Side-chain swaps in a nanobody against a bacterial GxxExxY protein

The starting design is a 113-residue nanobody that sits across a helix of a bacterial GxxExxY protein and the loop and strand that follow it. Nothing here is measured: every structure and every effect on binding is a model's prediction. Residues are numbered sequentially along each chain, not by an antibody scheme.

Target: MQQIQFIYEQLSYRIIGAIYDVYNNLGPGLKEKTYKDAITIALNKLQISFQREWCVKACYSGVVVGKRFFDFLIDNTIVLEIKIGNYYAPQHMKQTNDYLHVSKLKLAILAYFGSDRVRIKRLVNLY

Starting design: DVQLVESGGGLVQPGGSLRLSCAASESISSIYGIAWYRQGPGEQRELVAVILSSGITYYADSVKGRFTISRDNAKNMVYLLMSNLRPEDTAVYYCNRHNKGPWGQGTQVTVSS

The two are predicted to dock like this:
Amino acid sequence: MQQIQFIYEQLSYRIIGAIYDVYNNLGPGLKEKTYKDAITIALNKLQISFQREWCVKACYSGVVVGKRFFDFLIDNTIVLEIKIGNYYAPQHMKQTNDYLHVSKLKLAILAYFGSDRVRIKRLVNLY
Amino acid sequence: DVQLVESGGGLVQPGGSLRLSCAASESISSIYGIAWYRQGPGEQRELVAVILSSGITYYADSVKGRFTISRDNAKNMVYLLMSNLRPEDTAVYYCNRHNKGPWGQGTQVTVSS
């Protein structure tokens, strides 16, 4: 429980700070791509390393049987996923968690840009 | 992995202009964003400008209105046109993809009266 809270704590706080800064400056009602572009600028301002549209492949016996593109892979450690909405979508959380496991990454941050606030959820993969 | 090489720096008088170049080893049309940073003597590296694949640009307040970032996809180049240069613009300038290492050697800009 507390060990989960400490995974990449400083980097997580910087990412979450950038997310709030973007929402507070742009407000609600914009397109998902607009928030992603703004976050890209924010991460560059913070000099945080990242990749956009990072692909994770699920393989069986050398064959790719599934793949998923994550919006951001930050510092090769944290997945960041951006959505428009007031509630965390269960399928989005499930797919993110599944591919977090496939990639052997330990942490994903889901940021949902809602009509009155941004909601942030951490998904932790201990296995 | 994309390699980025900076060039075009030099010695210039206050009020002068320079155009820095950032050459990419791969097509820049697939790169979401490229940014210019600078680091002056004894200072921390700071963001100067960003250009996204969408064409959106961002400038630090200290350079807004004087610097212009642009891209030429056909030549795999990103440019930083610096106008009305001031002594405080003296720095090593770096271009980078999403602040992702490794950093290049940079290109020195010296603004001296």
């Amino acid at each position: 429980m507390q060990q989960i809270q400490f995974i990449y704590e400083q980097l997580s706080y910087r990412i979450i700070g950038a997310i709030y800064d973007v929402y507070n400056n742009l407000g609600p009602g914009l397109k998902e791509k607009t928030y992603k572009d703004a976050i890209t600028i924010a991460l560059n301002k913070l000099q945080i390393s990242f990749q956009r549209e990072w692909c994770v492949k699920a393989c069986y016996s050398g064959v790719v049987v599934g793949k998923r593109f994550f919006d951001f892979l930050i510092d090769n450690t944290i997945v960041l996923e951006i959505k428009i909405g007031n509630y965390y979508a269960p399928q989005h959380m499930k797919q993110t968690n599944d591919y977090l496991h496939v990639s052997k990454l330990k942490l994903a941050i889901l940021a949902y840009f809602g009509s009155d606030r941004v909601r942030i959820k951490r998904l932790v993969n201990l296995y | 992995d994309v390699q980025l090489v900076e060039s075009g720096g030099g010695l210039v008088q206050p009020g002068g202009s320079l155009r820095l170049s950032c050459a990419a080893s791969e097509s820049i049309s697939s790169i979401y964003g490229i940014a210019w940073y600078r680091q002056g003597p004894g200072e921390q590296r700071e963001l100067v400008a960003v250009i996204l694949s969408s064409g959106i640009t961002y400038y630090a307040d200290s350079v807004k209105g004087r610097f212009t970032i642009s891209r030429d996809n056909a030549k795999n180049m990103v440019y930083l046109l610096m106008s009305n240069l001031r002594p405080e613009d003296t720095a090593v300038y770096y271009c980078n993809r999403h602040n992702k290492g490794p950093w290049g050697q940079g290109t020195q800009v010296t603004v001296s009266s």

CDR2 of the binder covers the helix, with V50 against target N44, L52 against target D37 and I41, I56 against target D37, and Y58 across target I41 and K45. In the framework, Y37 hydrogen-bonds to target N44, L47 rests on target N44 and K45, and the R45 backbone bonds to target Q47. In CDR3, H98 pairs backbone to backbone with target F50, N99 bonds to the backbone of target Q47, and K100 lies on target Q51. Y32 in CDR1 meets target R52 and E53. This design is the initial incumbent, and each new design is built on and compared with the incumbent of the moment.

The Y58D variant shows poorer predicted binding. The tyrosine ring covers target I41 and K45, whereas with aspartate the model finds no reliable placement. A negative charge near a lysine looks attractive, but it apparently cannot replace the ring's broad packing surface.

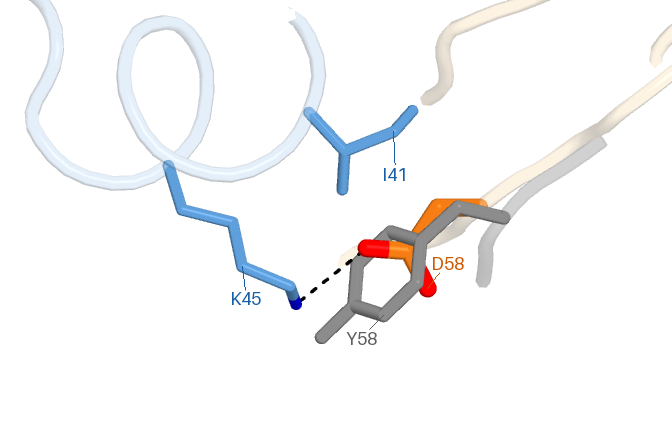
Y58D beside target I41 and K45, with the old side chain in gray, the new one in orange and target residues in blue. In every panel, a dashed line is a polar contact in that particular model; some don't hold up in repeat predictions, and the text doesn't count them.

Variant Y58K behaves in the model as a badly compromised binder. Its pose is uncertain, so no new contacts can be read. Lysine removes the ring from target I41 and may also repel target K45, though the loss with either charge points to the missing ring as the shared problem.

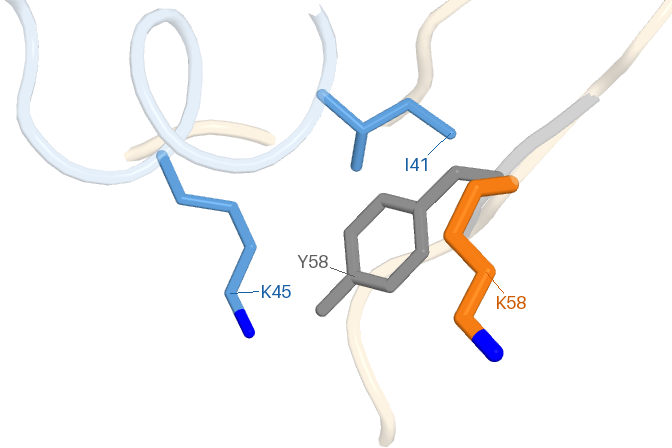
Y58K laid onto the incumbent's pose, with target I41 and K45.

Applied to this binder, L52S+S54D is predicted to be highly detrimental to binding. L52 leans on target D37 and I41, while S54 only grazes target K33 and D37; the variant has no dependable pose. Serine may give up useful nonpolar contact, and aspartate may sit badly near target D37, but the two effects cannot be separated.

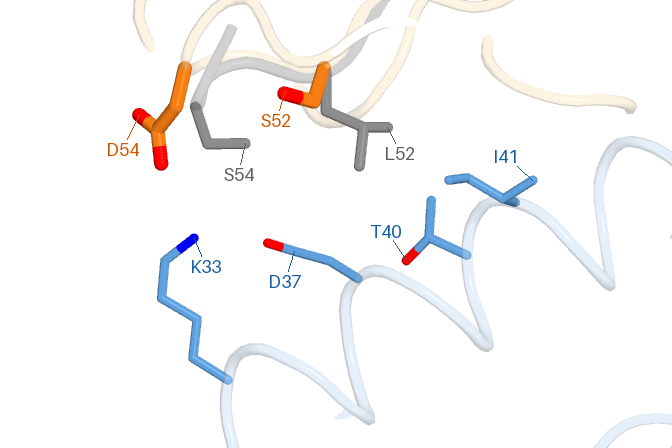
L52S+S54D laid onto the incumbent's pose, with target K33, D37, T40 and I41.

According to the prediction, the H98F variant binds far worse than the incumbent. Histidine lies against target F50 and pairs with its backbone, and with phenylalanine the complex is no longer placed confidently. A larger, wholly nonpolar ring may fit poorly at this strand edge, even beside an aromatic target residue.

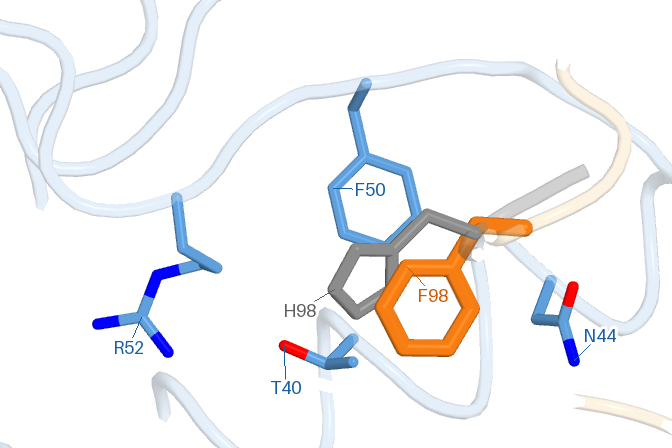
H98F among target T40, N44, F50 and R52.

L52V+S54K is expected to make the binder tighter than the incumbent. V52 keeps the contacts with target D37 and I41 and adds target T40, while K54 makes no consistent contact. CDR3 adjusts too: H98 gains a further hydrogen bond to the backbone of target F50, and N99 trades its bond to the target Q47 backbone for bonds to target N44 and the target I48 backbone. The shorter valine may let the binder settle closer to the helix, but neither swap can be credited alone. Both carry forward in the new incumbent.

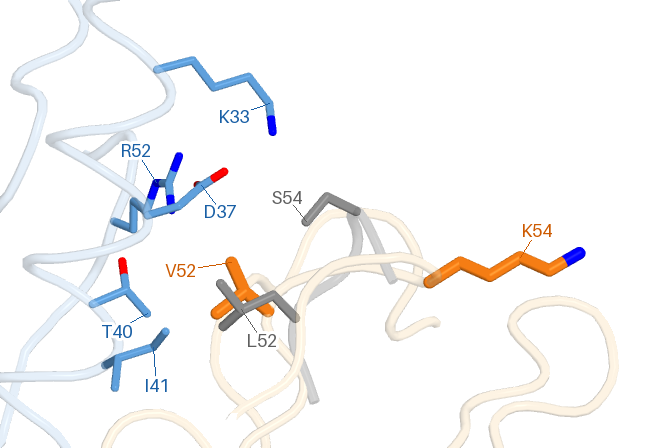
L52V+S54K with target K33, D37, T40, I41 and R52.

G33A+V50L, applied to this binder, yields a much looser binder in the model. G33 in CDR1 just brushes target T40 and N44, and V50 rests on target N44. The variant cannot be placed reliably. Both swaps add bulk over the same part of the helix, so crowding from either is plausible.

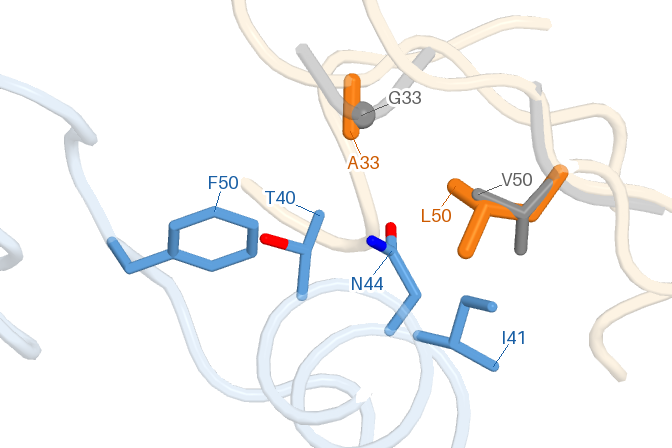
G33A+V50L laid onto the incumbent's pose, with target T40, I41, N44 and F50.

The G33T variant shows poorer computed binding. Threonine makes real contact with target T40, which glycine only skims. However, V52 loses its contacts with target T40 and I41, and H98 loses a hydrogen bond to the target F50 backbone. The added side chain seems to act as a wedge, costing its neighbours more than it gains.

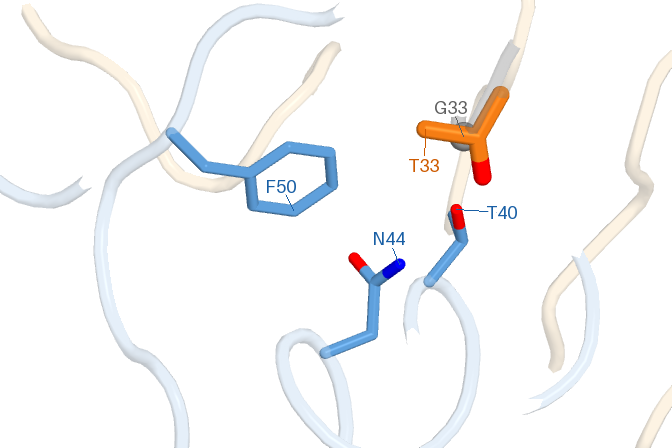
G33T beside target T40, N44 and F50.

Variant Y58D, now made on the L52V+S54K background, is modelled as a severely compromised binder. The ring over target I41 and K45 is gone, and again no trustworthy pose emerges. The changes elsewhere in CDR2 do not appear to make that packing dispensable.

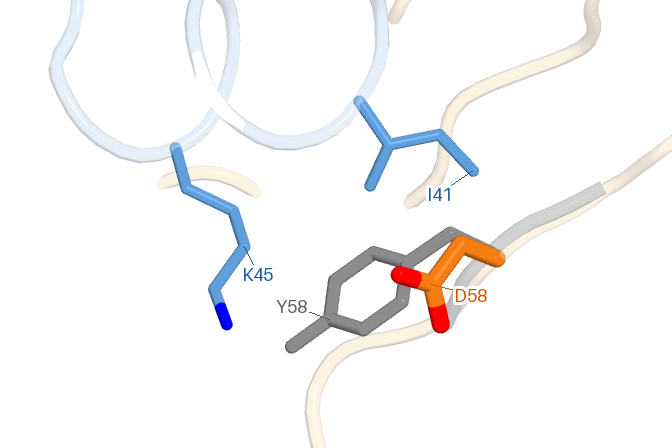
Y58D laid onto the incumbent's pose, with target I41 and K45.

A35N+Y58F is predicted to be strongly detrimental to binding. Locally both swaps look reasonable: F58 still covers target I41 and K45, and N35 packs against and hydrogen-bonds to target N44, which alanine hardly reaches. The losses are in the framework, where Y37 gives up its bond to target N44 and its contact with target Q47, and the R45 backbone releases target Q47. N35 may be displacing Y37 from their shared partner, although a cost from removing the Y58 hydroxyl is not excluded.

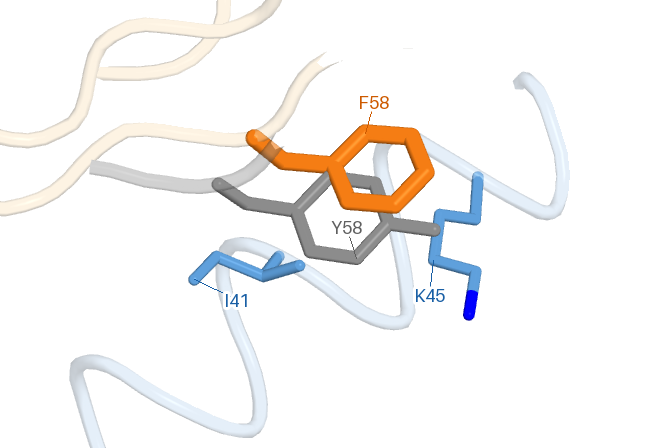
The Y58F swap beside target I41 and K45.

By the prediction, G33M+N99I binds far worse than the incumbent. N99 hydrogen-bonds to target N44 and the backbones of target L43 and I48, which an isoleucine side chain cannot do. Methionine adds bulk near target T40 and N44, where glycine has almost no contact. With no settled pose for the variant, either swap could be responsible.

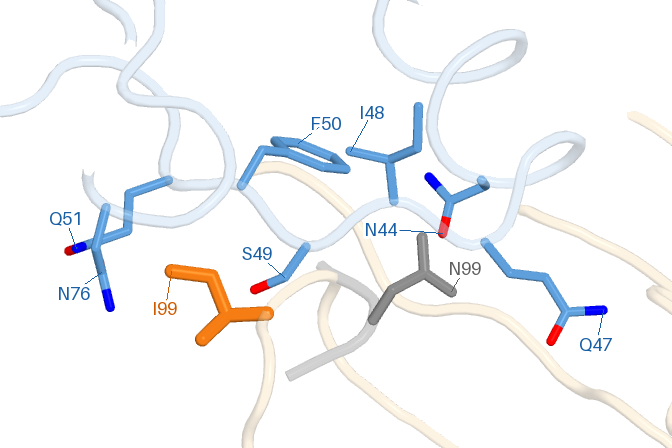
The N99I swap laid onto the incumbent's pose, with target residues including N44, Q47, I48 and S49.

N99Y is expected to make the binder much looser than the incumbent. Tyrosine touches and hydrogen-bonds to target Q47, but the asparagine's bonds to target L43, N44 and I48 disappear. Next door, H98 loses its backbone pairing with target F50. The ring is probably too large to tuck against the target loop and pushes CDR3 off the strand.

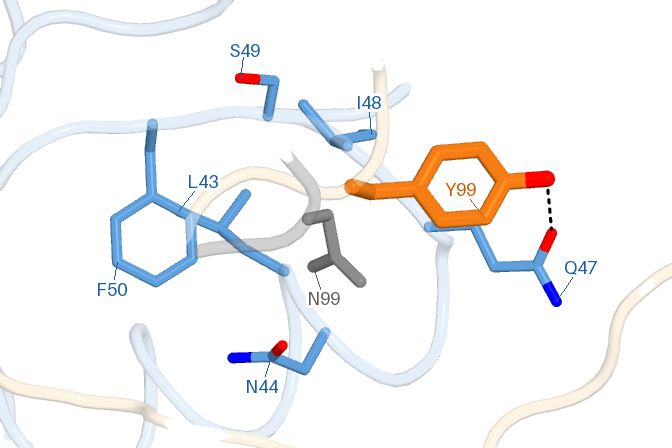
N99Y among target L43, N44, Q47, I48, S49 and F50.

I56L+Y58W yields a far looser binder in the calculation. I56 lies on target D37 and Y58 on target I41 and K45, while the replacements have no reliable pose. Both swaps conserve general character, which suggests that shape matters along this helix, though the design does not say at which position.

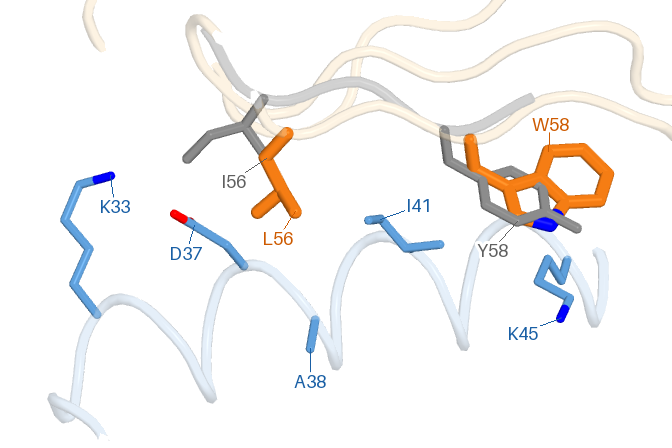
I56L+Y58W with target K33, D37, A38, I41 and K45.

The A35R+N99T variant shows much poorer predicted binding. The model cannot place it with confidence. Arginine may not fit where the small A35 sits at the edge of target N44, and threonine may be too short to reproduce the bonds from N99 to target L43, N44 and I48.

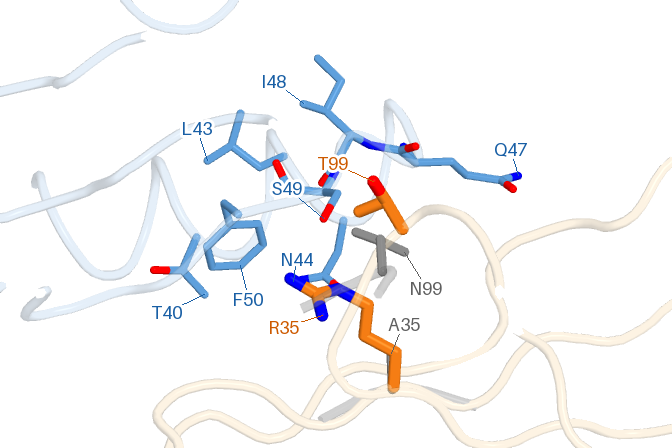
A35R+N99T laid onto the incumbent's pose, with target residues including T40, L43, N44, Q47 and I48.

Variant G33Y+H98P behaves in the model as a heavily compromised binder. Its pose is unresolved, so only general chemistry offers a reason. Proline lacks an amide hydrogen and restricts the backbone, which could break the pairing of H98 with target F50. Tyrosine could also crowd target T40 and N44, where glycine leaves room.

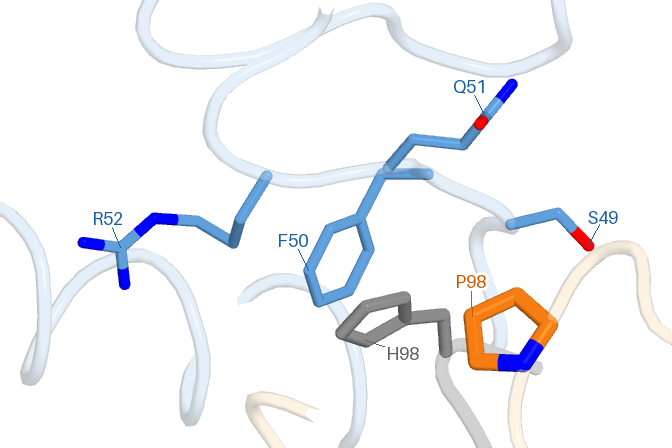
The H98P swap beside target S49, F50, Q51 and R52.

Applied to this binder, H98Q is predicted to be beneficial for binding. Glutamine keeps the backbone pairing and the packing with target F50, though not histidine's additional hydrogen bond there. K100 gains a hydrogen bond to target Q51, and I56 comes away from target D37. Set beside H98F, this suggests that a flexible polar side chain lets CDR3 lie along the strand more comfortably than a ring does. H98Q joins L52V+S54K in the incumbent.

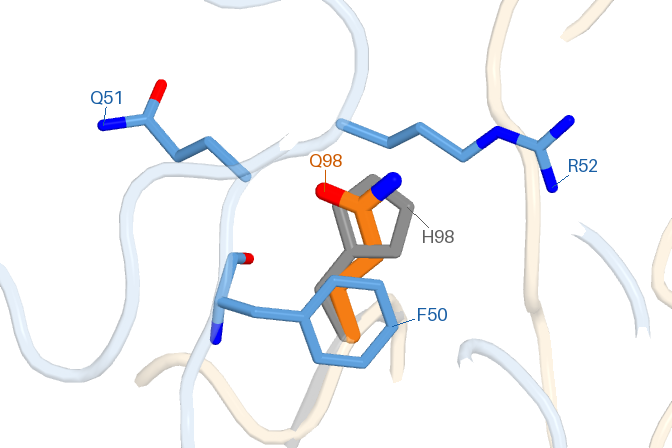
H98Q beside target F50, Q51 and R52.

According to the prediction, Y58K on this background binds far worse than the incumbent. Once more, the tyrosine's contact with target I41 and K45 gives way to an uncertain pose. The change in CDR3 apparently does not compensate for losing the ring.

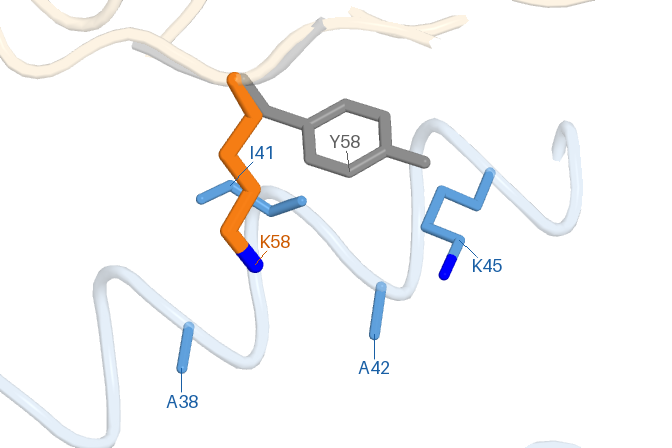
Y58K laid onto the incumbent's pose, with target A38, I41, A42 and K45.

N99L is expected to leave binding about as tight as the incumbent's. Leucine gives up the hydrogen bonds to target N44 and the target I48 backbone but still rests on target Q47 and I48. It also touches target S49 and bonds to it through its own backbone, while K100 gains contact with target F50. The new contacts seem to offset the lost ones, and the incumbent keeps N99.

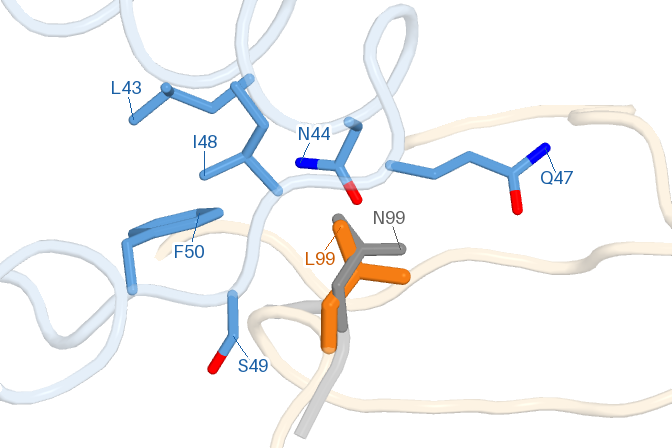
N99L among target L43, N44, Q47, I48, S49 and F50.

The best design overall is L52V+S54K+H98Q. It is predicted to bind far better than the starting design, and its interface is modelled with confidence.

Final design: DVQLVESGGGLVQPGGSLRLSCAASESISSIYGIAWYRQGPGEQRELVAVIVSKGITYYADSVKGRFTISRDNAKNMVYLLMSNLRPEDTAVYYCNRQNKGPWGQGTQVTVSS

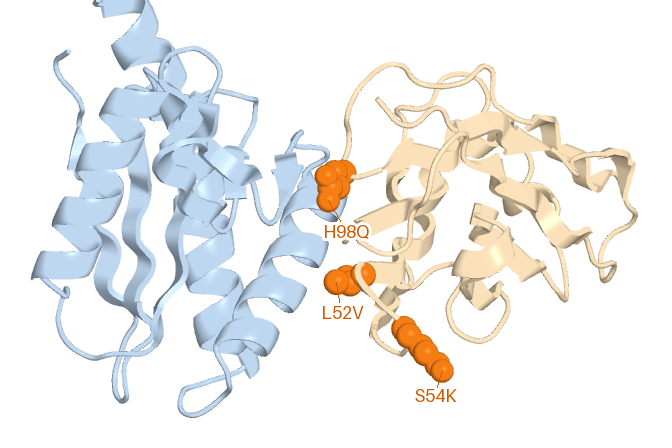
The whole final complex, with the target in pale blue, the binder in pale orange and the side chains from L52V+S54K+H98Q as orange spheres.

Along the target helix, the predictions favor compact nonpolar packing: binder V52 on target D37, T40 and I41, and Y58 on target I41 and K45. The support for V52 comes only in company with K54, which has no steady contact. Around target N44 and Q47, they favor preserving binder Y37, R45, L47 and V50 and keeping G33 and A35 small. At the target strand, they favor Q98 with its backbone paired to target F50, K100 bonded to target Q51, and Y32 retained against target R52. Binder position 99 suits a medium-sized side chain, either asparagine for hydrogen bonds or leucine for packing.

The predictions disfavor a charge at binder position 58, phenylalanine at 98, tyrosine at 99 and added bulk at 33. Larger residues at 35 or 50, serine at 52, tryptophan at 58 and proline at 98 are also suspect, though each appears only alongside another swap. On this target, the favored designs keep the helix packing, the framework hydrogen bonds and the strand pairing together, and a new local contact does not make up for disturbing them.